Swapping residues in a minibinder for a GH127 beta-L-arabinofuranosidase

Target, a GH127 beta-L-arabinofuranosidase from Bacillota: MKYKANSSIPIKNIKITDKFWNKYRDLVGEVIIPYQWDVLNDRLKDVETSHCIENFKIAAGLSNGNYEGAVFQDTDLAKWLEAVGFYLSSYGRDEKLEALADEAIDLIEKAQQPDGYLDTYFIINAPDKKWKNLCEGHELYTAGHFMEAAVAYFEATGKRKILDIVCHLADLLCSVFGDGKDQCHGYPGHPEV

Starting minibinder: KITAEEYMKAMQELMDAFEKNKDDFSDKDFKLFEHLAYLGFGFNPNFNDDDYREFLKRFRKFL

Modelled complex:
Amino acid sequence: MKYKANSSIPIKNIKITDKFWNKYRDLVGEVIIPYQWDVLNDRLKDVETSHCIENFKIAAGLSNGNYEGAVFQDTDLAKWLEAVGFYLSSYGRDEKLEALADEAIDLIEKAQQPDGYLDTYFIINAPDKKWKNLCEGHELYTAGHFMEAAVAYFEATGKRKILDIVCHLADLLCSVFGDGKDQCHGYPGHPEV
Amino acid sequence: KITAEEYMKAMQELMDAFEKNKDDFSDKDFKLFEHLAYLGFGFNPNFNDDDYREFLKRFRKFL
Repeated sequence: MKYKANSSIPIKNIKITDKFWNKYRDLVGEVIIPYQWDVLNDRLKDVETSHCIENFKIAAGLSNGNYEGAVFQDTDLAKWLEAVGFYLSSYGRDEKLEALADEAIDLIEKAQQPDGYLDTYFIINAPDKKWKNLCEGHELYTAGHFMEAAVAYFEATGKRKILDIVCHLADLLCSVFGDGKDQCHGYPGHPEV
Repeated sequence: KITAEEYMKAMQELMDAFEKNKDDFSDKDFKLFEHLAYLGFGFNPNFNDDDYREFLKRFRKFL
């Protein structure tokens, strides 16, 4: 009886995957994440303007100007921060990437409103429309991405600031939505849920 | 200093690796690459809303 190449090699779940992905870890940490940060900050002239970081600055009162971008533009920062968290968890601490993430988190903290609200489109453009149309406004979609980012970054670094920010937002959501199921409150009265 | 060409090459290599090896990902590696790919194609200056929707459909096939 031979090992039937199948038994001695089925280490199919071995370090081959880790070795294979080490190349892409380097691409992600050295190229993709830093480039995306520069895009979010509008530092690249040959790329369509993101305005994402600028929207947070305006919401924080650190800059003057108008909102630009999609109603869900904030999710670009949330996804970027979550990616940093996953990168650090998978491949270890990186002082450079953490410094960028901590800068973003400090800005998010300053943009968050005193009641915990965090969605720059509505803070800047339509404060009277907060919570009025959850399906079209994407407020819960955006909130969900920041919560995922906070968990990922906290698990990677132990730093609580972003987790505290999203807990404040979650407390606000609980106070606004009591039944635990999202409803489109685009219309007056109680939907049948 | 990272150029747009270097970035787009890195994104393409990531997507190719993702498609070729999706069954070998850890959950964290999968989520990392999924997020970066979705976001990264959104930063492409020629990437429009229809391209984004098609990209999401394509990625959903791997979930």

All structures and binding effects here are inferred by computation, not observed.

Step 1. Each variant is compared with the reference, the best design so far, initially the starting binder. Binder E13, in helix 1, touches target L27, and F25, in the following loop, meets target W21. If we make E13V and F25W, do we lose affinity?

Prediction: No, affinity is about the same, and the reference stays. V13 reaches target Y24 as well as L27, W25 finds no lasting partner, and the binder shifts. A gain and a loss may cancel.

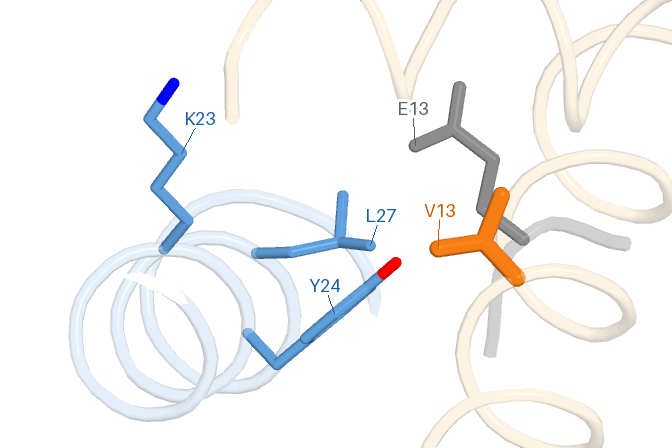
E13V beside target K23, Y24 and L27, with the old side chain gray, the new one orange and target residues blue. In every panel, a dashed line is a polar contact in that particular model; the text goes by what most predictions agree on, which may be fewer bonds.

Step 2. Binder F18, in helix 1, grazes target W21, while F43, in helix 2, rests against target Q36, V39 and L40. Should I expect F18V with F43I to leave binding intact, or change it?

Prediction: Leave it intact, so neither swap is adopted. V18 meets target F20, and I43 retains only V39. The new contact may offset those lost.

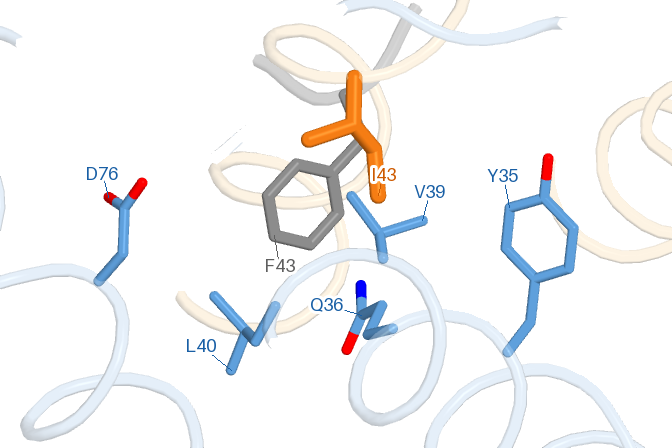
F43I among target Y35, Q36, V39, L40 and D76.

Step 3. Binder Y7, in helix 1, lies against target I32, Y35 and Q36, hydrogen-bonding to Q36. Binder H35, in helix 2, touches target K79 and E82, hydrogen-bonding to E82. Is the Y7H, H35I variant predicted to bind more strongly or weakly than the reference?

Prediction: Far more strongly, and it becomes the reference. H7 preserves the tyrosine's contacts. I35 gives up the hydrogen bond but adds target A83 and F86. Covering this nonpolar patch plausibly helps, though neither swap is tested alone.

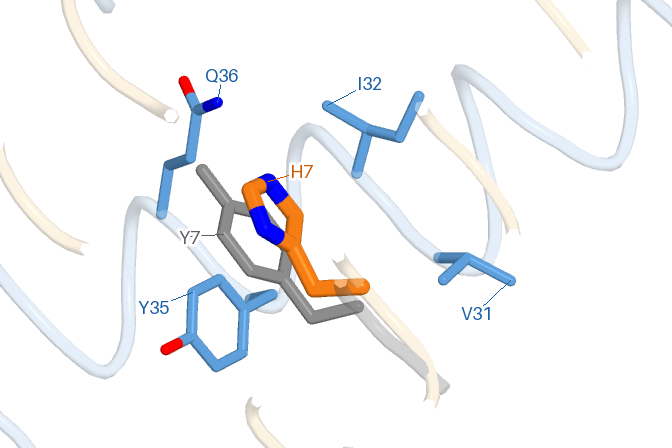
Y7H with target V31, I32, Y35 and Q36.

Step 4. Binder L32, in helix 2, nestles against target A83, F86 and Y87. If we make L32I, do we lose predicted affinity?

Prediction: Yes, it falls sharply, and we keep L32. The binder shifts, taking its I32 to target W21. Binder D29 loses hydrogen bonds to target S90 and Y91, gains one to W21, and approaches the like-charged D18. Isoleucine branches closer to the backbone than leucine, which probably spoils the fit despite their equal size.

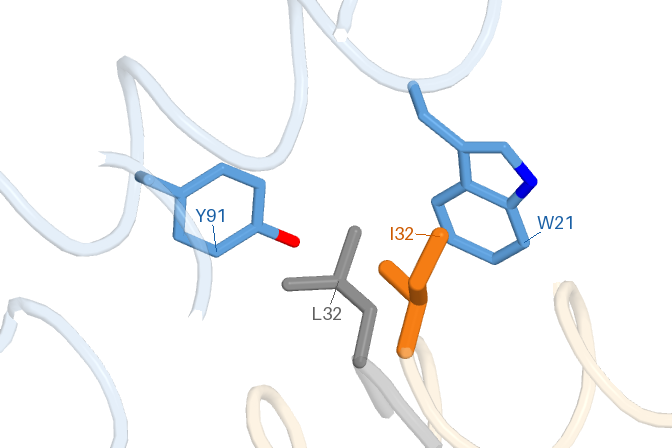
L32I near target W21 and Y91, with the earlier binder overlaid on the variant's pose.

Step 5. Binder D24 ends helix 1 and only brushes target W21. Should I expect D24P to leave binding intact, or change it?

Prediction: Change it, for the worse, so D24 stays. P24 meets target F20, but binder N21 loses its own contact with F20. Proline restricts the backbone and lacks an amide hydrogen, so it may distort the helix end.

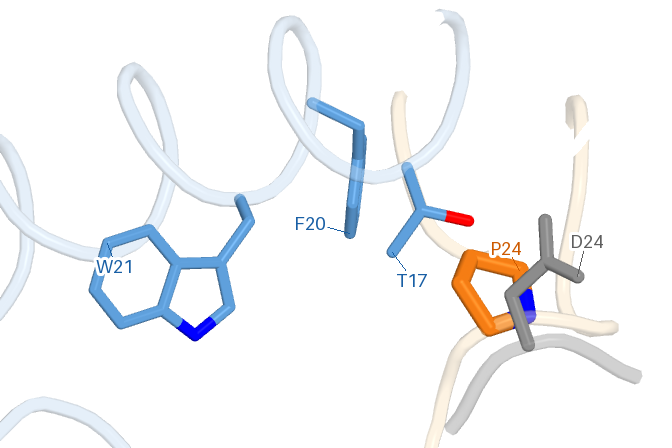
D24P near target T17, F20 and W21.

Step 6. In binder helix 1, A4 grazes target Y35, H7 holds target I32, Y35 and Q36, and L14 touches target Y24 and V28. Loop residue F25 meets target F20, W21 and Y24. Is the A4Y, H7Y, L14I, F25M variant a stronger or weaker binder in the prediction?

Prediction: Much weaker, and all four swaps are dropped. Y4 only skims target Y35 and D46, Y7 matches the histidine's contacts, and I14 touches target Y24, L27 and I32. M25 retains just W21, and binder D29 loses its hydrogen bond to target S90. Removing a ring from an aromatic cluster could be costly, but no single swap can be blamed.

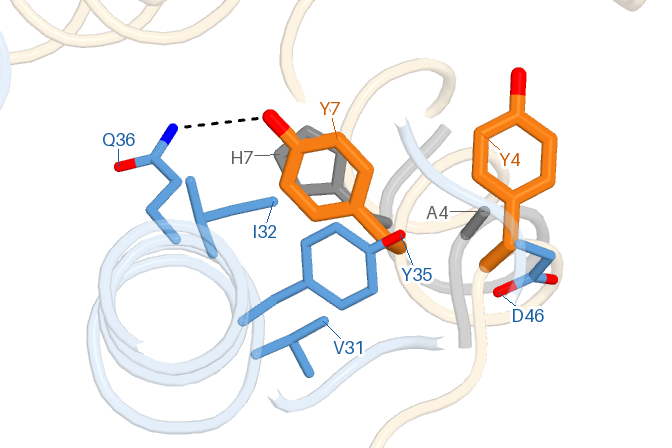
H7Y and A4Y with target V31, I32, Y35, Q36 and D46.

Step 7. Binder N21, late in helix 1, leans on target F20. If we make N21Y, do we lose affinity?

Prediction: No, affinity is kept, and the reference is unchanged. Y21 also touches F20. The larger side chain finds no further partner, which may explain the indifference.

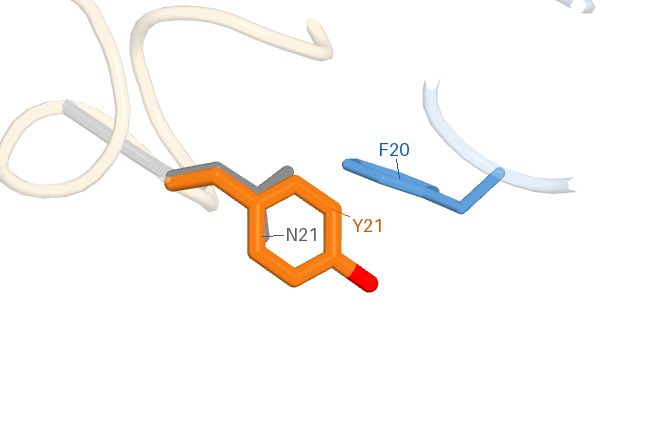
N21Y beside target F20.

Step 8. K1, at the binder's tip, touches target R43 and L44. In helix 1, M11 meets target I32 and N21 meets target F20, while G42 in helix 2 has no consistent contact. Should I expect K1M, M11L, N21Y and G42I together to leave binding intact, or change it?

Prediction: Change it, for the better, and all four enter the reference. M1 retains L44, L11 and Y21 keep their predecessors' partners, and I42 brushes target D76. Removing a positive charge near R43 might help, as might replacing a flexible glycine in a helix. N21Y alone made little difference, and the others are not separated.

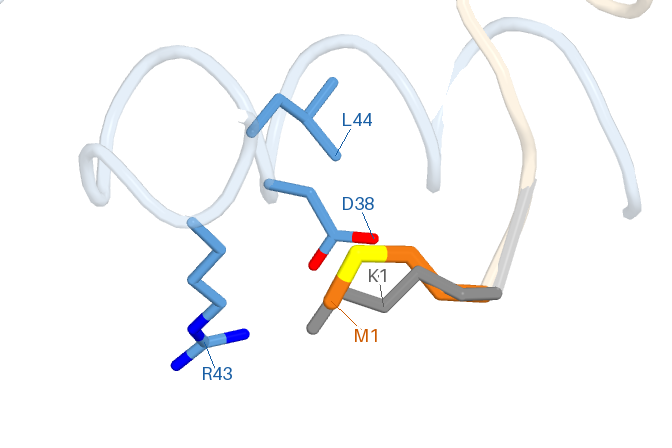
K1M near target D38, R43 and L44.

Step 9. Binder F43 still covers target Q36, V39 and L40. Is the variant with F43I alone predicted to be stronger or weaker than the reference?

Prediction: Weaker, so F43 stays. I43 retains Q36 and V39 but misses L40, and binder P45 loses target V47, although binder N44 gains a hydrogen bond to target Y35. Isoleucine seems too short to replace the ring. In step 2, F18V or the different surrounding sequence may have masked that cost.

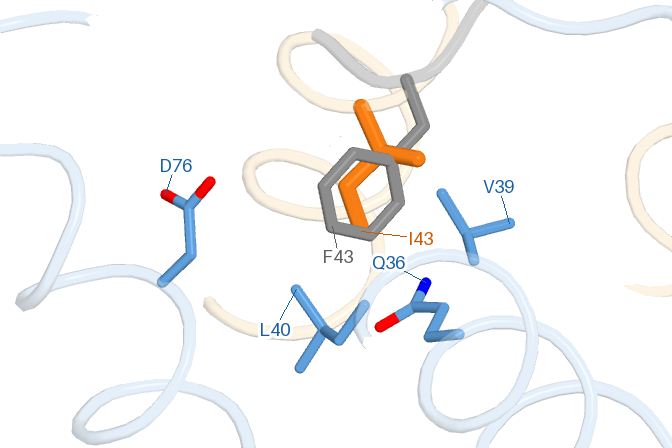
F43I with target Q36, V39, L40 and D76.

Step 10. Binder T3, just before helix 1, grazes target Y35, and A4 rests on it. If we make T3S and A4K, do we lose affinity?

Prediction: No, it holds about level, and neither swap is adopted. S3 still grazes Y35. K4 reaches target D46 and V47, hydrogen-bonding to the backbone of D46, but binder E5 now sits near that aspartate. Repulsion between the acids may offset the new bond.

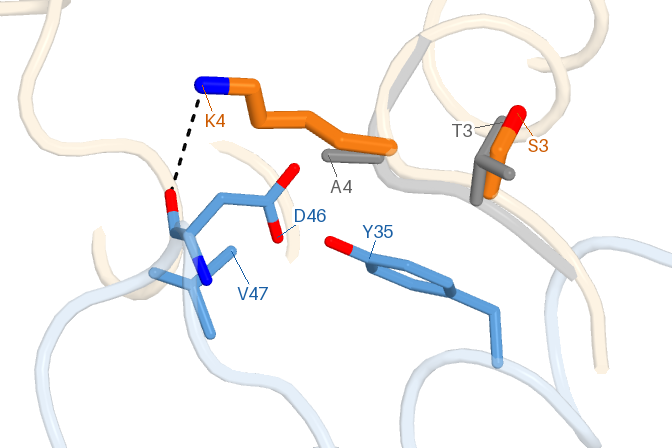
A4K and T3S near target Y35, D46 and V47.

Step 11. Binder M1 touches target L44. In helix 2, D29 hydrogen-bonds to target S90 and Y91, and I35 covers target K79, E82, A83 and F86. Binder Y52, in helix 3, has no regular target partner. Should I expect M1D, D29Y, I35F and Y52F to leave binding intact, or change it?

Prediction: Change it, much for the worse, and the reference stands. The binder shifts. D1 loses hold, Y29 meets target W21 in place of the hydrogen bonds, F35 retains only E82 and F86, and F52 stays off the target. Lost polar anchoring and excess bulk at position 35 are both plausible causes.

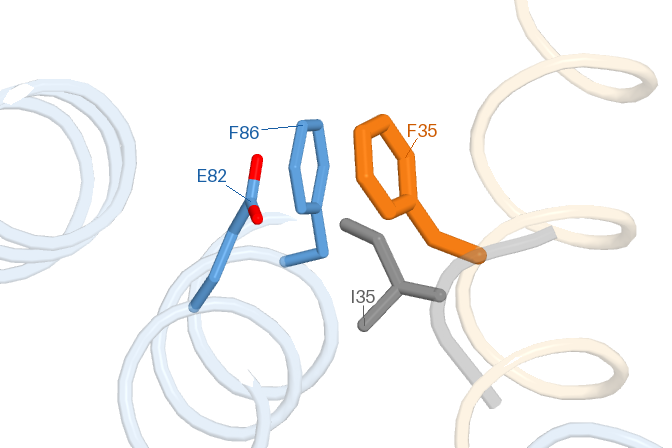
I35F beside target E82 and F86, with the earlier binder overlaid on the variant's pose.

Step 12. In binder helix 2, F33 skims target V28 and Y91. Binder L36 lies against target V28 and I32 and shares a hydrogen bond with Q36 that involves the backbone. Is the F33P, L36A variant a stronger or weaker predicted binder?

Prediction: Far weaker, so both swaps are discarded. The binder takes a different pose, with neither new residue reliably touching the target. Proline may kink the helix, and alanine removes much of a nonpolar contact, so either could be responsible.

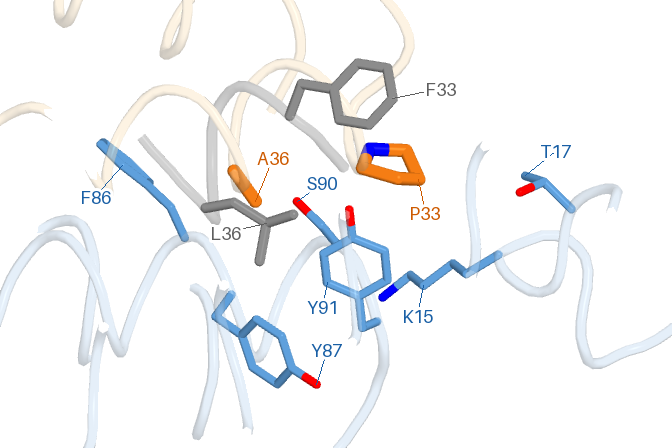
L36A and F33P with target K15, T17, F86, Y87, S90 and Y91, the earlier binder overlaid on the variant's pose.

Step 13. Binder E34, in helix 2, makes no persistent target contact, while L36 touches target V28 and I32. If we make E34Y and L36W, do we lose affinity?

Prediction: Yes, it drops steeply, and the reference stays. Y34 finds target F86, but W36 only grazes I32. The binder shifts, and its D29 loses the hydrogen bond to target S90. Together with step 12, this suggests that position 36 needs a medium-sized side chain, though both steps include a second swap.

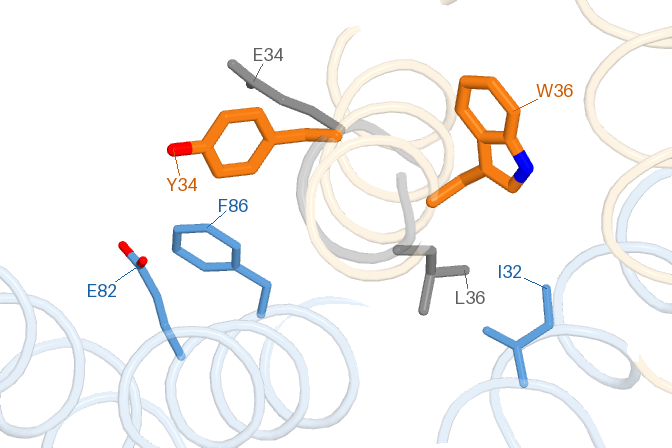
L36W and E34Y near target I32, E82 and F86, with the earlier binder overlaid on the variant's pose.

Step 14. Binder I35 spans target K79, E82, A83 and F86, and F43 covers target Q36, V39 and L40. Should I expect I35V with F43W to leave binding intact, or change it?

Prediction: Change it, for the worse, so neither is kept. V35 reaches only K79. W43 trades Q36 for target D76 and forms a backbone-to-backbone hydrogen bond with target E48. The shorter valine leaves A83 and F86 behind, a likely cost, but the tryptophan may contribute too.

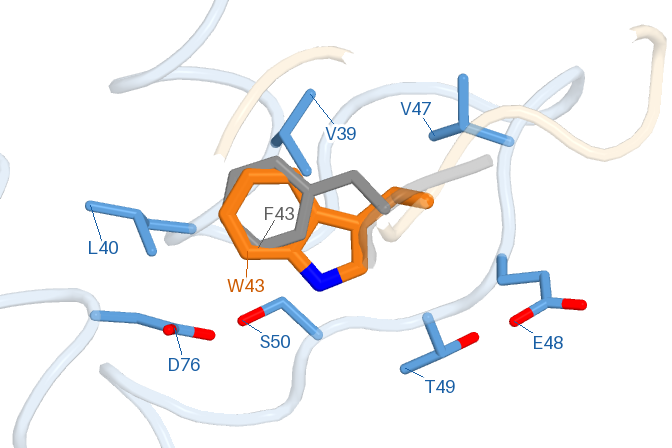
F43W among target V39, L40, V47, E48 and D76.

Step 15. Binder E13, in helix 1, touches only target L27. Is the E13W variant predicted to be stronger or weaker than the reference?

Prediction: Stronger, and it becomes the reference. W13 spreads across target F20, K23, Y24 and L27, and neighbouring L14 gains target L27 and I32, although binder D29 loses its bond to target S90. The broad ring probably covers this largely nonpolar surface better than glutamate, or the small valine of step 1.

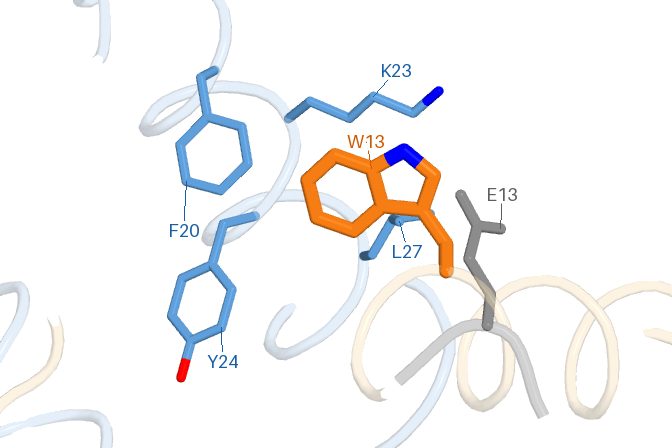
E13W against target F20, K23, Y24 and L27.

Step 16. Binder K28, early in helix 2, touches target F86 and S89. If we make K28I, do we lose affinity?

Prediction: No, affinity is about the same, and K28 stays. I28 retains F86 but not S89, and binder F43 loses a backbone hydrogen bond to target E48. Either side chain can offer hydrocarbon to F86, so the charge seems dispensable.

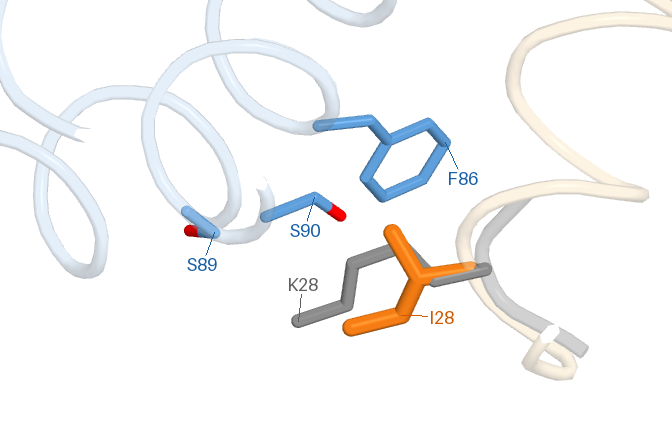
K28I near target F86, S89 and S90.

Step 17. In binder helix 1, A4 rests on target Y35, and L14 meets target Y24, L27, V28 and I32. Should I expect A4K with L14I to leave binding intact, or change it?

Prediction: Change it, for the better, and both swaps are kept. K4 again touches target D46 and V47 and hydrogen-bonds to the D46 backbone, with binder E5 near that acid. I14 retains only Y24 and L27. The contacts do not clearly explain the gain: A4K appeared in the neutral step 10, and L14I in the much weaker step 6.

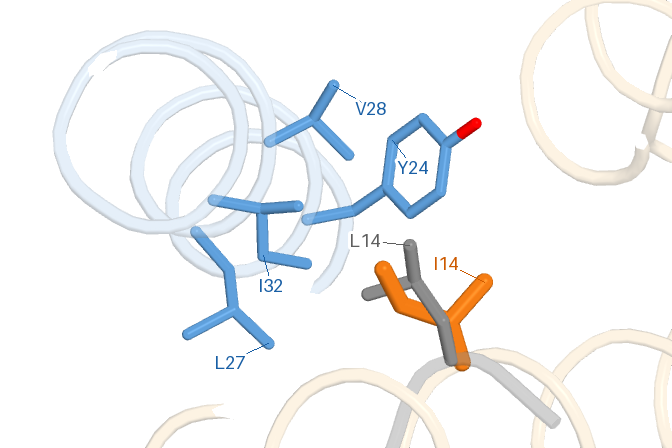
L14I with target Y24, L27, V28 and I32.

This variant is the best overall, with a confidently modelled interface and far stronger predicted binding than the start. It carries K1M, A4K, Y7H, M11L, E13W, L14I, N21Y, H35I and G42I.

Final minibinder: MITKEEHMKALQWIMDAFEKYKDDFSDKDFKLFEILAYLGFIFNPNFNDDDYREFLKRFRKFL

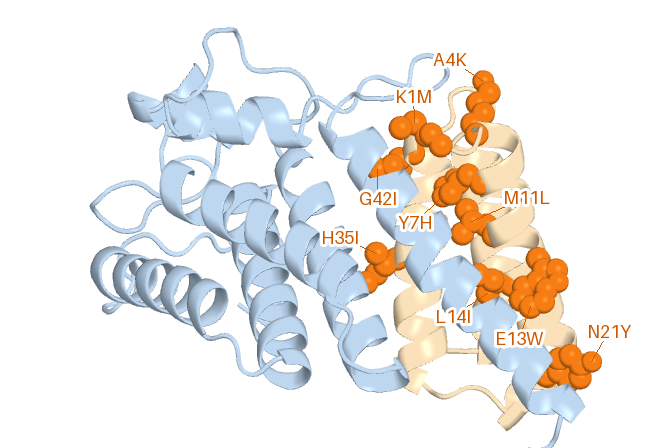
The whole final complex, with the target pale blue, the binder pale orange and side chains that differ from the start as orange spheres.

The predictions favor a binder that lays two helices of well-fitted, mostly nonpolar side chains against this target. On helix 1, they favor a broad tryptophan at 13 over target F20, K23, Y24 and L27, with F25 joining the same aromatic cluster from the loop. On helix 2, they favor leucine at 32 and isoleucine at 35 against target A83 and F86, leucine at 36 beside target I32, and phenylalanine at 43 over target Q36, V39 and L40. Single swaps support the choices at 13, 32 and 43, while those at 25, 35 and 36 rest on combined changes.

The favored design also keeps hydrogen bonds from binder H7 to target Q36, D29 to target Y91, and K4 to the backbone of target D46. Binder positions 21 and 28 appear tolerant. The predictions argue against isoleucine at 32 or 43 and proline at 24 and, less certainly, against proline within helix 2, removing D29, or moving to a smaller or bulkier side chain at 35 or 36.